# Side-chain replacements in a minibinder against holo-[acyl-carrier-protein] synthase

The target is holo-[acyl-carrier-protein] synthase.

Target sequence: MAGFDGQFSVGIDIEDIGRFKKLNLKEDKVFLNKVFTKKELKYSFSKKNFGQHLAVRYVAKEAVVKALGNKKIAYNKIEIVNDKSGRPGAVIANKRFKDINIKISLSHCSDKAVAMALLI

Starting binder: SGKLPISNQEFMKLVAKADEKVVKIMRGNNLLDLKIVMKVARVIVDAEVKEFAKDNPHLTKAQQEEVADDMLEFMRELLLEEIEEMKAAQ

Predicted complex (target, then binder):
Amino acid sequence: MAGFDGQFSVGIDIEDIGRFKKLNLKEDKVFLNKVFTKKELKYSFSKKNFGQHLAVRYVAKEAVVKALGNKKIAYNKIEIVNDKSGRPGAVIANKRFKDINIKISLSHCSDKAVAMALLI
Amino acid sequence: SGKLPISNQEFMKLVAKADEKVVKIMRGNNLLDLKIVMKVARVIVDAEVKEFAKDNPHLTKAQQEEVADDMLEFMRELLLEEIEEMKAAQ
Repeated sequence: MAGFDGQFSVGIDIEDIGRFKKLNLKEDKVFLNKVFTKKELKYSFSKKNFGQHLAVRYVAKEAVVKALGNKKIAYNKIEIVNDKSGRPGAVIANKRFKDINIKISLSHCSDKAVAMALLI
Repeated sequence: SGKLPISNQEFMKLVAKADEKVVKIMRGNNLLDLKIVMKVARVIVDAEVKEFAKDNPHLTKAQQEEVADDMLEFMRELLLEEIEEMKAAQ
């Protein structure tokens, strides 16, 4: 963390799940490929509730960017992953951020997704 | 044209089945050339869509080709990542 120029070491974001329920893989291809990795799309769209899975990943990326001080990072370079115990985390495919340890917390209700990202 | 002629979930199930088969062939034969991998993928994807179409008679031949092309476009990055993982393991 020392030497990283983030004005915020924590980020939080909230988003409507409904925004993601109507997405179509072909019609919305440009948006989907800009925001999500192919692995995230494969996982999310394999689920009946893909809108929720997309929403939690989107809001997690928003939280990560905020925690990094709103640095400009392509969202498809931020991958939301689960570790072996099922705990969510973020991996950033950008050399500037390769040594940053990011902790993620995710939650949702029927219509909202929320995420918090913490730089350690 | 602007939408898939099948659902998102149906599409991604086809991708997952095809991807698994292509990856097995890649690893079993140490295929590291994306051009060769995509030729294998074309054969596998076309077969998966043809099999899917047996239970979905409303799909025209043109729609089947469209689904197959879209699957290959989606899979290209996944298969490239697989090649890079295979190279890194060597």

Every structure and binding outcome here is a prediction, with no affinity measurement behind it.

## Variant 1

Binder Gly2 to Lys replaces a loop residue whose backbone hydrogen-bonds to that of target Glu27. The calculation favors the variant, which becomes the incumbent. Lys2 only grazes target Lys26 and Glu27, so the contacts do not explain the gain.

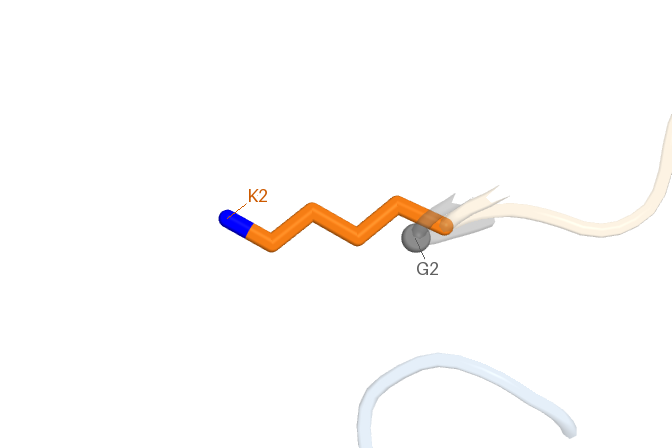
Gly2 to Lys, with the old residue gray and the new orange; target residues, blue in close-ups, are too distant to appear here. The close-ups each come from a single predicted structure, whose polar contacts are dashed; some don't hold up in repeat predictions, and the text doesn't count them.

## Variant 2

Asn8 to Gln lengthens a helix 1 residue that hydrogen-bonds to the target backbone at Leu23 and Leu25 and rests against Leu25 and Phe45. It is strongly disfavored. Gln8 keeps those contacts and adds target Asn24, but binder Asp70 loses its packing against target Lys26. The cause of so large a penalty is unclear.

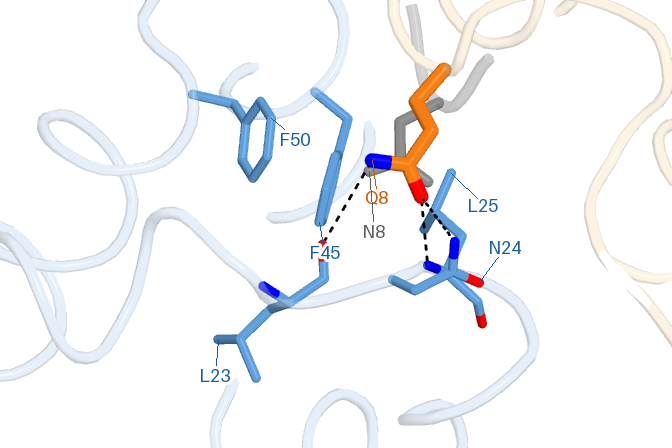
Asn8 to Gln, beside target Leu23, Asn24, Leu25 and Phe45.

## Variant 3

Leu4 to Met, Asp70 to Ser and Glu81 to Arg come together. Loop residue Leu4 touches target Leu25 and Lys26, while in helix 3 Asp70 and Glu81 form salt bridges with target Lys26 and Lys39, respectively. The calculation strongly disfavors the set and finds no reliable binding mode. Removing two acidic partners of target lysines is a plausible cause.

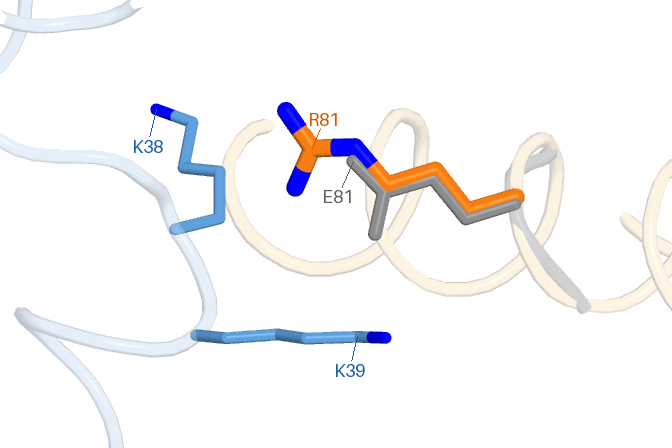
Glu81 to Arg, overlaid on the incumbent's pose near target Lys38 and Lys39.

## Variant 4

Phe74 to Ile removes a helix 3 ring that lies against target Lys38, Leu41 and Lys42. This replacement is heavily disfavored, and the binder's placement becomes uncertain. The smaller, branched isoleucine probably cannot cover the nonpolar patch formed by the leucine and the lysine stems.

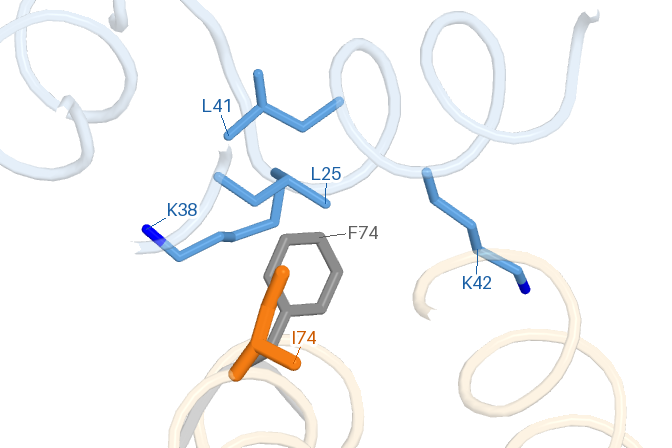
Phe74 to Ile, with target Leu25, Lys38, Leu41 and Lys42.

## Variant 5

Leu4 to Gln, Phe11 to Lys and Phe74 to Met alter three hydrophobic residues. Leu4 and Phe11, the latter in helix 1, share target Leu25, and Phe74 covers the patch around target Leu41. The combination is strongly disfavored, with no dependable complex predicted. Lost nonpolar packing is a likely reason, though no replacement is isolated.

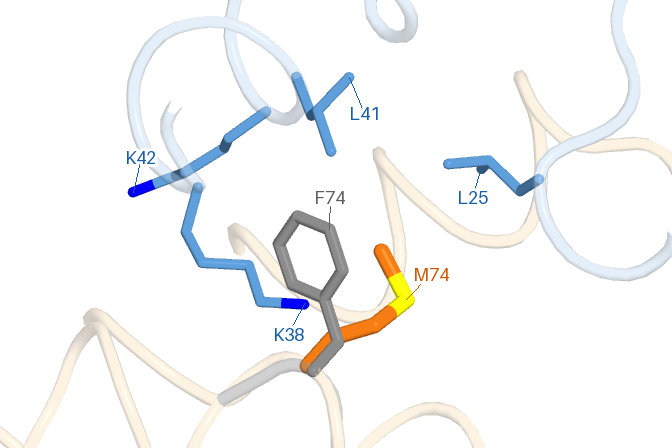
Phe74 to Met, superimposed on the incumbent's pose by target Leu25, Lys38, Leu41 and Lys42.

## Variant 6

Leu4 to Lys alone changes the loop residue lying against target Leu25 and Lys26. The calculation disfavors it by a wide margin and cannot place the binder reliably. A positive charge presumably suits neither the nonpolar leucine nor the neighboring lysine.

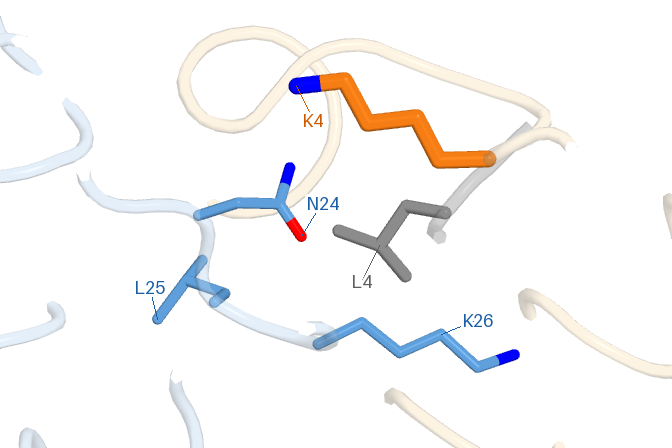
Leu4 to Lys, near target Asn24, Leu25 and Lys26.

## Variant 7

This variant combines Lys3 to Arg, Ala16 to Tyr and Lys35 to Asp. Loop residue Lys3 touches target Glu27, Ala16 in helix 1 grazes target Lys42, and Lys35 in helix 2 has no lasting target contact. Favored by the calculation, the set becomes the incumbent.

Arg3 forms a salt bridge with target Glu27 and reaches Asn24, while Tyr16 lies against target Lys42 and Ser46. Asp35 remains unengaged, and binder Glu73 gains packing against target Lys29. The added contacts may explain the gain, but credit cannot be divided.

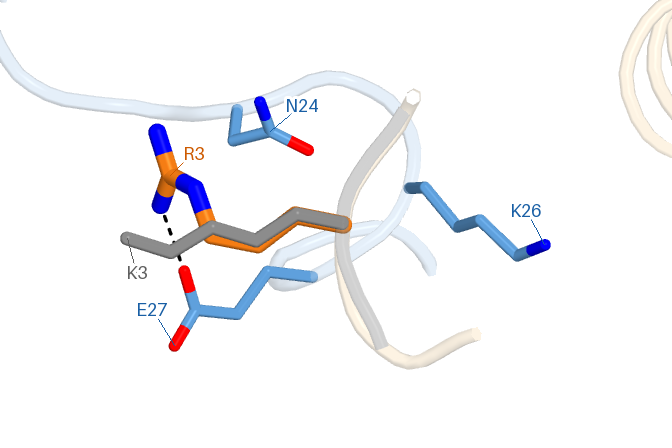
Lys3 to Arg, with target Asn24, Lys26 and Glu27.

## Variant 8

The replacements are Lys2 to Gly, Arg3 to Lys, Tyr16 to Thr and Gly28 to Ala. In the incumbent, Lys2 and Arg3 both engage target Glu27, Tyr16 meets target Lys42 and Ser46, and Gly28 in helix 1 has no regular partner. The calculation disfavors this variant. The salt bridge to Glu27 and the contacts with Asn24 and Ser46 disappear from these positions, and binder Ser1 loses a hydrogen bond to target Lys26. Several small losses probably add up.

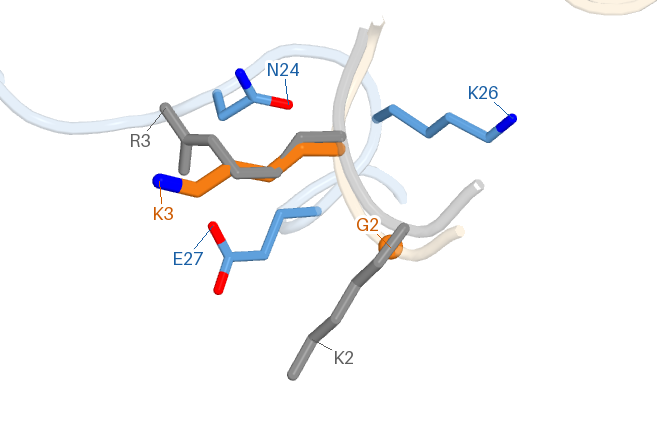
Arg3 to Lys and Lys2 to Gly, beside target Asn24, Lys26 and Glu27.

## Variant 9

Ser1 to Thr, Leu4 to Pro and Asp70 to Glu alter three partners of target Lys26, while Leu78 to Ile changes a helix 3 residue resting on target Lys38 and Lys39. Together they are strongly disfavored. No trustworthy arrangement emerges; proline may distort the loop, but any of the four could contribute.

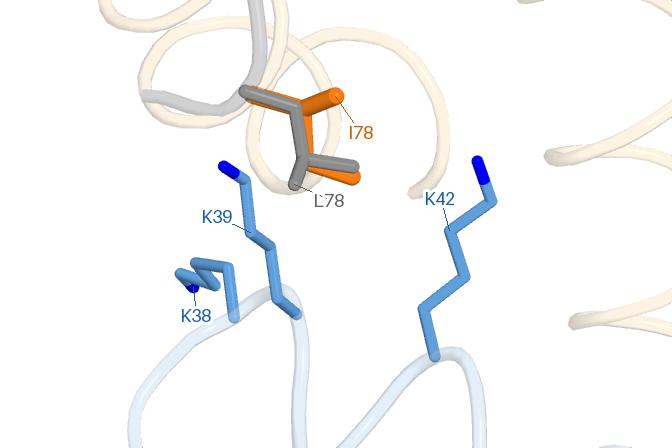
Leu78 to Ile, overlaid on the incumbent's pose with target Lys38, Lys39 and Lys42.

## Variant 10

Glu51 to Lys reverses a helix 2 charge that has no persistent target contact. The calculation is indifferent, and the incumbent stays. Lys51 is equally unengaged, which probably explains the tolerance. Binder Glu73 loses its packing against target Lys29 without evident cost.

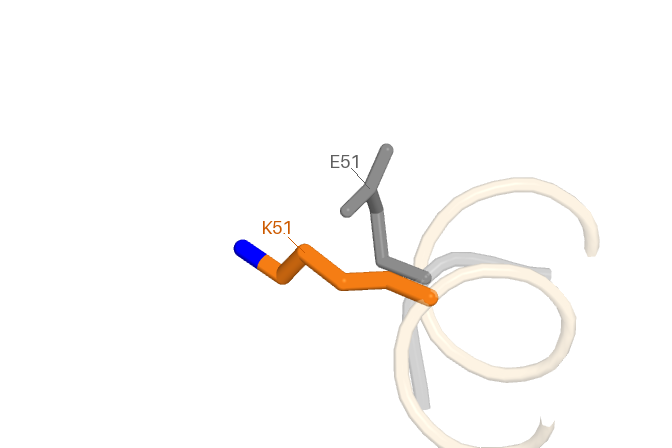
Glu51 to Lys, with no target residue near enough to draw.

## Variant 11

Arg3 to Lys, Tyr16 to Thr and Glu81 to Asp shorten the partners of target Glu27, Lys42 and Lys39, respectively. The result is essentially a tie, and the incumbent is retained. Lys3 keeps the salt bridge here, Thr16 still touches Lys42, and Asp81 only brushes Lys39. Neither Arg3, Tyr16 nor the Glu81 bridge therefore appears indispensable.

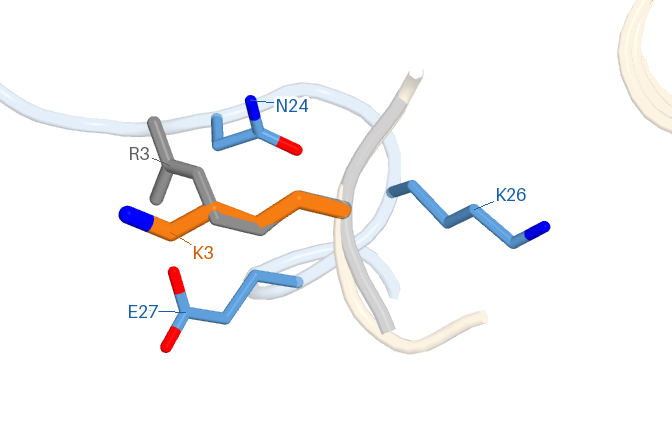
Arg3 to Lys, near target Asn24, Lys26 and Glu27.

## Variant 12

Tyr16 to Arg, Glu73 to Asp and Glu81 to Lys change the packing against target Lys42 and Ser46 and the helix 3 salt bridges to target Lys29 and Lys39. The calculation strongly disfavors them, leaving the binding geometry unresolved. Two new positive charges facing target lysines suggest repulsion.

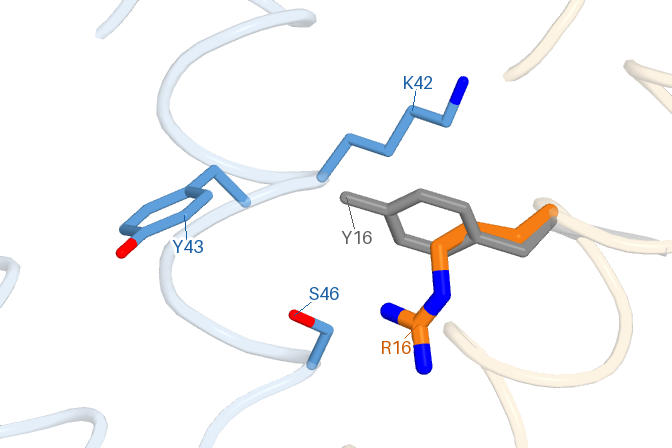
Tyr16 to Arg, superimposed on the incumbent's pose by target Lys42, Tyr43 and Ser46.

## Variant 13

Arg3 to Lys comes with Gln9 to Leu and Glu73 to Gln. Arg3 pairs with target Glu27, Gln9 in helix 1 hydrogen-bonds to the backbone of target Ser46, and Glu73 pairs with target Lys29. This set is heavily disfavored and yields no credible complex. Since Lys3 is tolerated in variant 11, suspicion falls on removing the amide at 9 or the charge at 73.

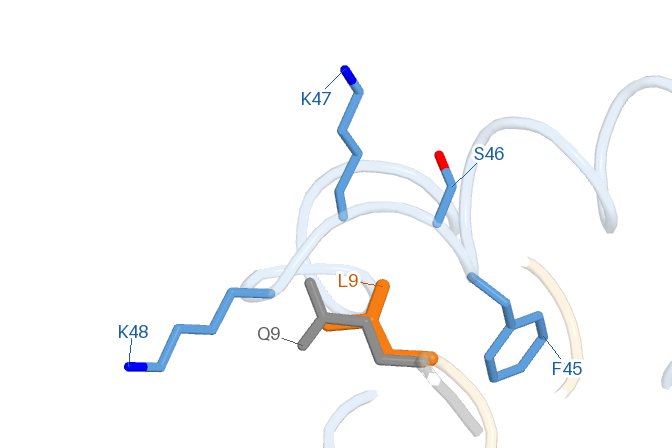
Gln9 to Leu, overlaid on the incumbent's pose near target Phe45, Ser46, Lys47 and Lys48.

## Variant 14

Asn8 to Gln, Tyr16 to Asp, Asp19 to Glu and Gly28 to Lys all fall in helix 1. Asn8 bonds to the target backbone at Leu23 and Leu25, Tyr16 and Asp19 both meet target Lys42, and Gly28 has no stable contact. The calculation favors the variant, making it the incumbent.

Asp16 and Glu19 both form salt bridges with Lys42. Gln8 hydrogen-bonds to target Asn24 and Leu25, binder Gln9 gains contact with target Lys47 and Lys48, and Lys28 stays unengaged. Binder Leu4, Asp70 and Glu73 lose some packing. The paired acids may drive the gain, though this is not isolated. Gln8, strongly disfavored alone in variant 2, seems either offset or better accommodated here.

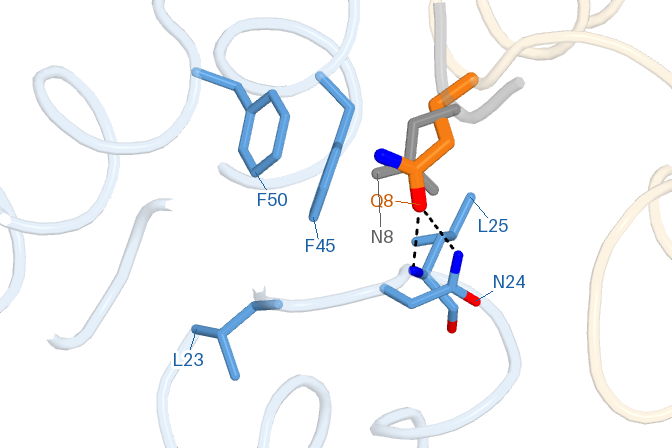
Asn8 to Gln, among target Leu23, Asn24, Leu25 and Phe45.

## Variant 15

Glu77 to Lys reverses the charge of a helix 3 residue lying against target Lys38. It is strongly disfavored. The new lysine still touches Lys38 but sits near another positive charge, and binder Glu81 loses its bridge to target Lys39. Repulsion is the likelier cause, since variant 11 tolerates losing that bridge.

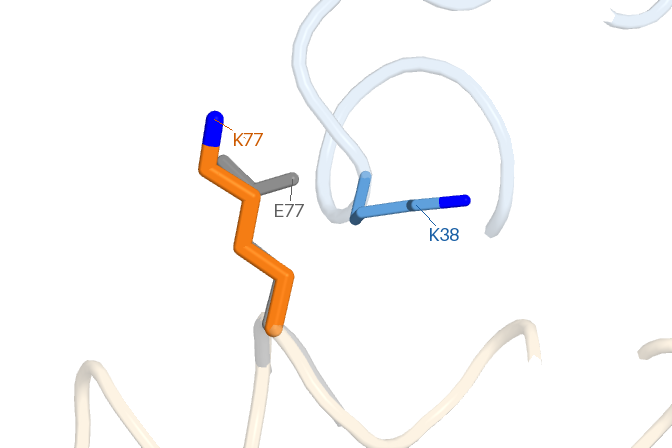
Glu77 to Lys, beside target Lys38.

## Variant 16

Val40 to Ile enlarges a helix 2 residue without sustained target contact. The calculation shows no real preference, so the incumbent stands. Ile40 also finds no target partner, consistent with the neutral result.

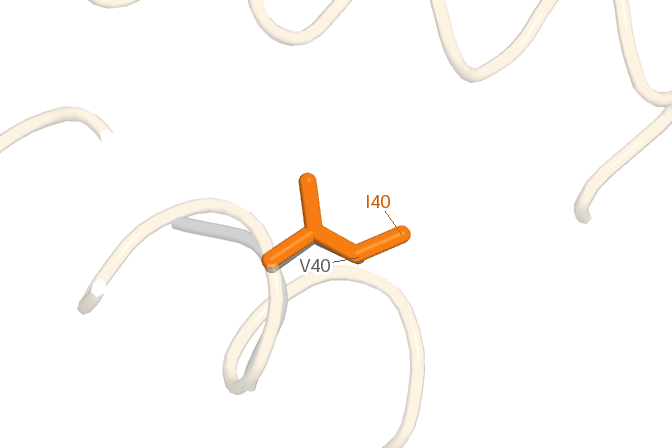
Val40 to Ile, with no target residue in drawing range.

## Variant 17

Ser1 to Thr and Lys2 to Ser change the loop's partners for target Lys26 and Glu27. Alongside them, Glu73 to Asp shortens the partner of target Lys29, and Leu78 to Ala trims the residue against target Lys38 and Lys39. The calculation strongly disfavors the combination.

Asp73 keeps its salt bridge, but Thr1 and Ala78 disengage and Ser2 makes only glancing contact. Binder Glu81 and Glu85 both lose target Lys39. Loosening at both ends of the interface probably outweighs the packing gained by binder Gln8 and Asp70.

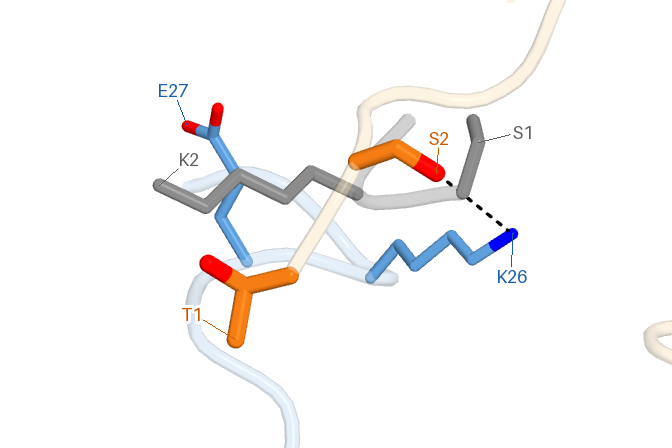
Lys2 to Ser and Ser1 to Thr, with target Lys26 and Glu27.

## The final design and what the target wants

Variant 14 is the overall best, strongly favored over the start in predicted binding. It carries Gly2 to Lys, Lys3 to Arg, Asn8 to Gln, Ala16 to Asp, Asp19 to Glu, Gly28 to Lys and Lys35 to Asp.

Final binder: SKRLPISQQEFMKLVDKAEEKVVKIMRKNNLLDLDIVMKVARVIVDAEVKEFAKDNPHLTKAQQEEVADDMLEFMRELLLEEIEEMKAAQ

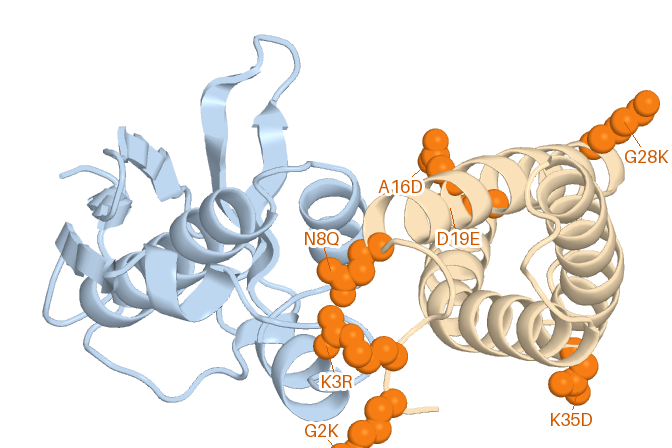
The final complex, with the target pale blue, the binder pale orange and side chains that differ from the start as orange spheres.

On this lysine-rich site, the predictions favor a hydrophobic center bordered by acids. Binder Phe74 covers target Lys38, Leu41 and Lys42, with binder Leu78 alongside. Binder Phe11 and Met12 cover target Leu25, and binder Leu4 rests on target Lys26. Single replacements most directly support keeping the ring at 74 and a nonpolar residue at 4.

The favored acids are binder Asp16 and Glu19 for target Lys42, Glu66 and Asp70 for target Lys26, Glu73 for target Lys29, Glu77 beside target Lys38, and Glu81 and Glu85 for target Lys39. Amides at binder positions 8 and 9 supply hydrogen bonds to the target backbone. Basic residues suit positions 2 and 3, near target Glu27.

The predictions argue against lysine at binder positions 4 and 77 and, from combined replacements only, against positive charge at 11, 16 or 81 and against shrinking Leu78. The replacements tried at 40 and 51, away from the interface, make little difference.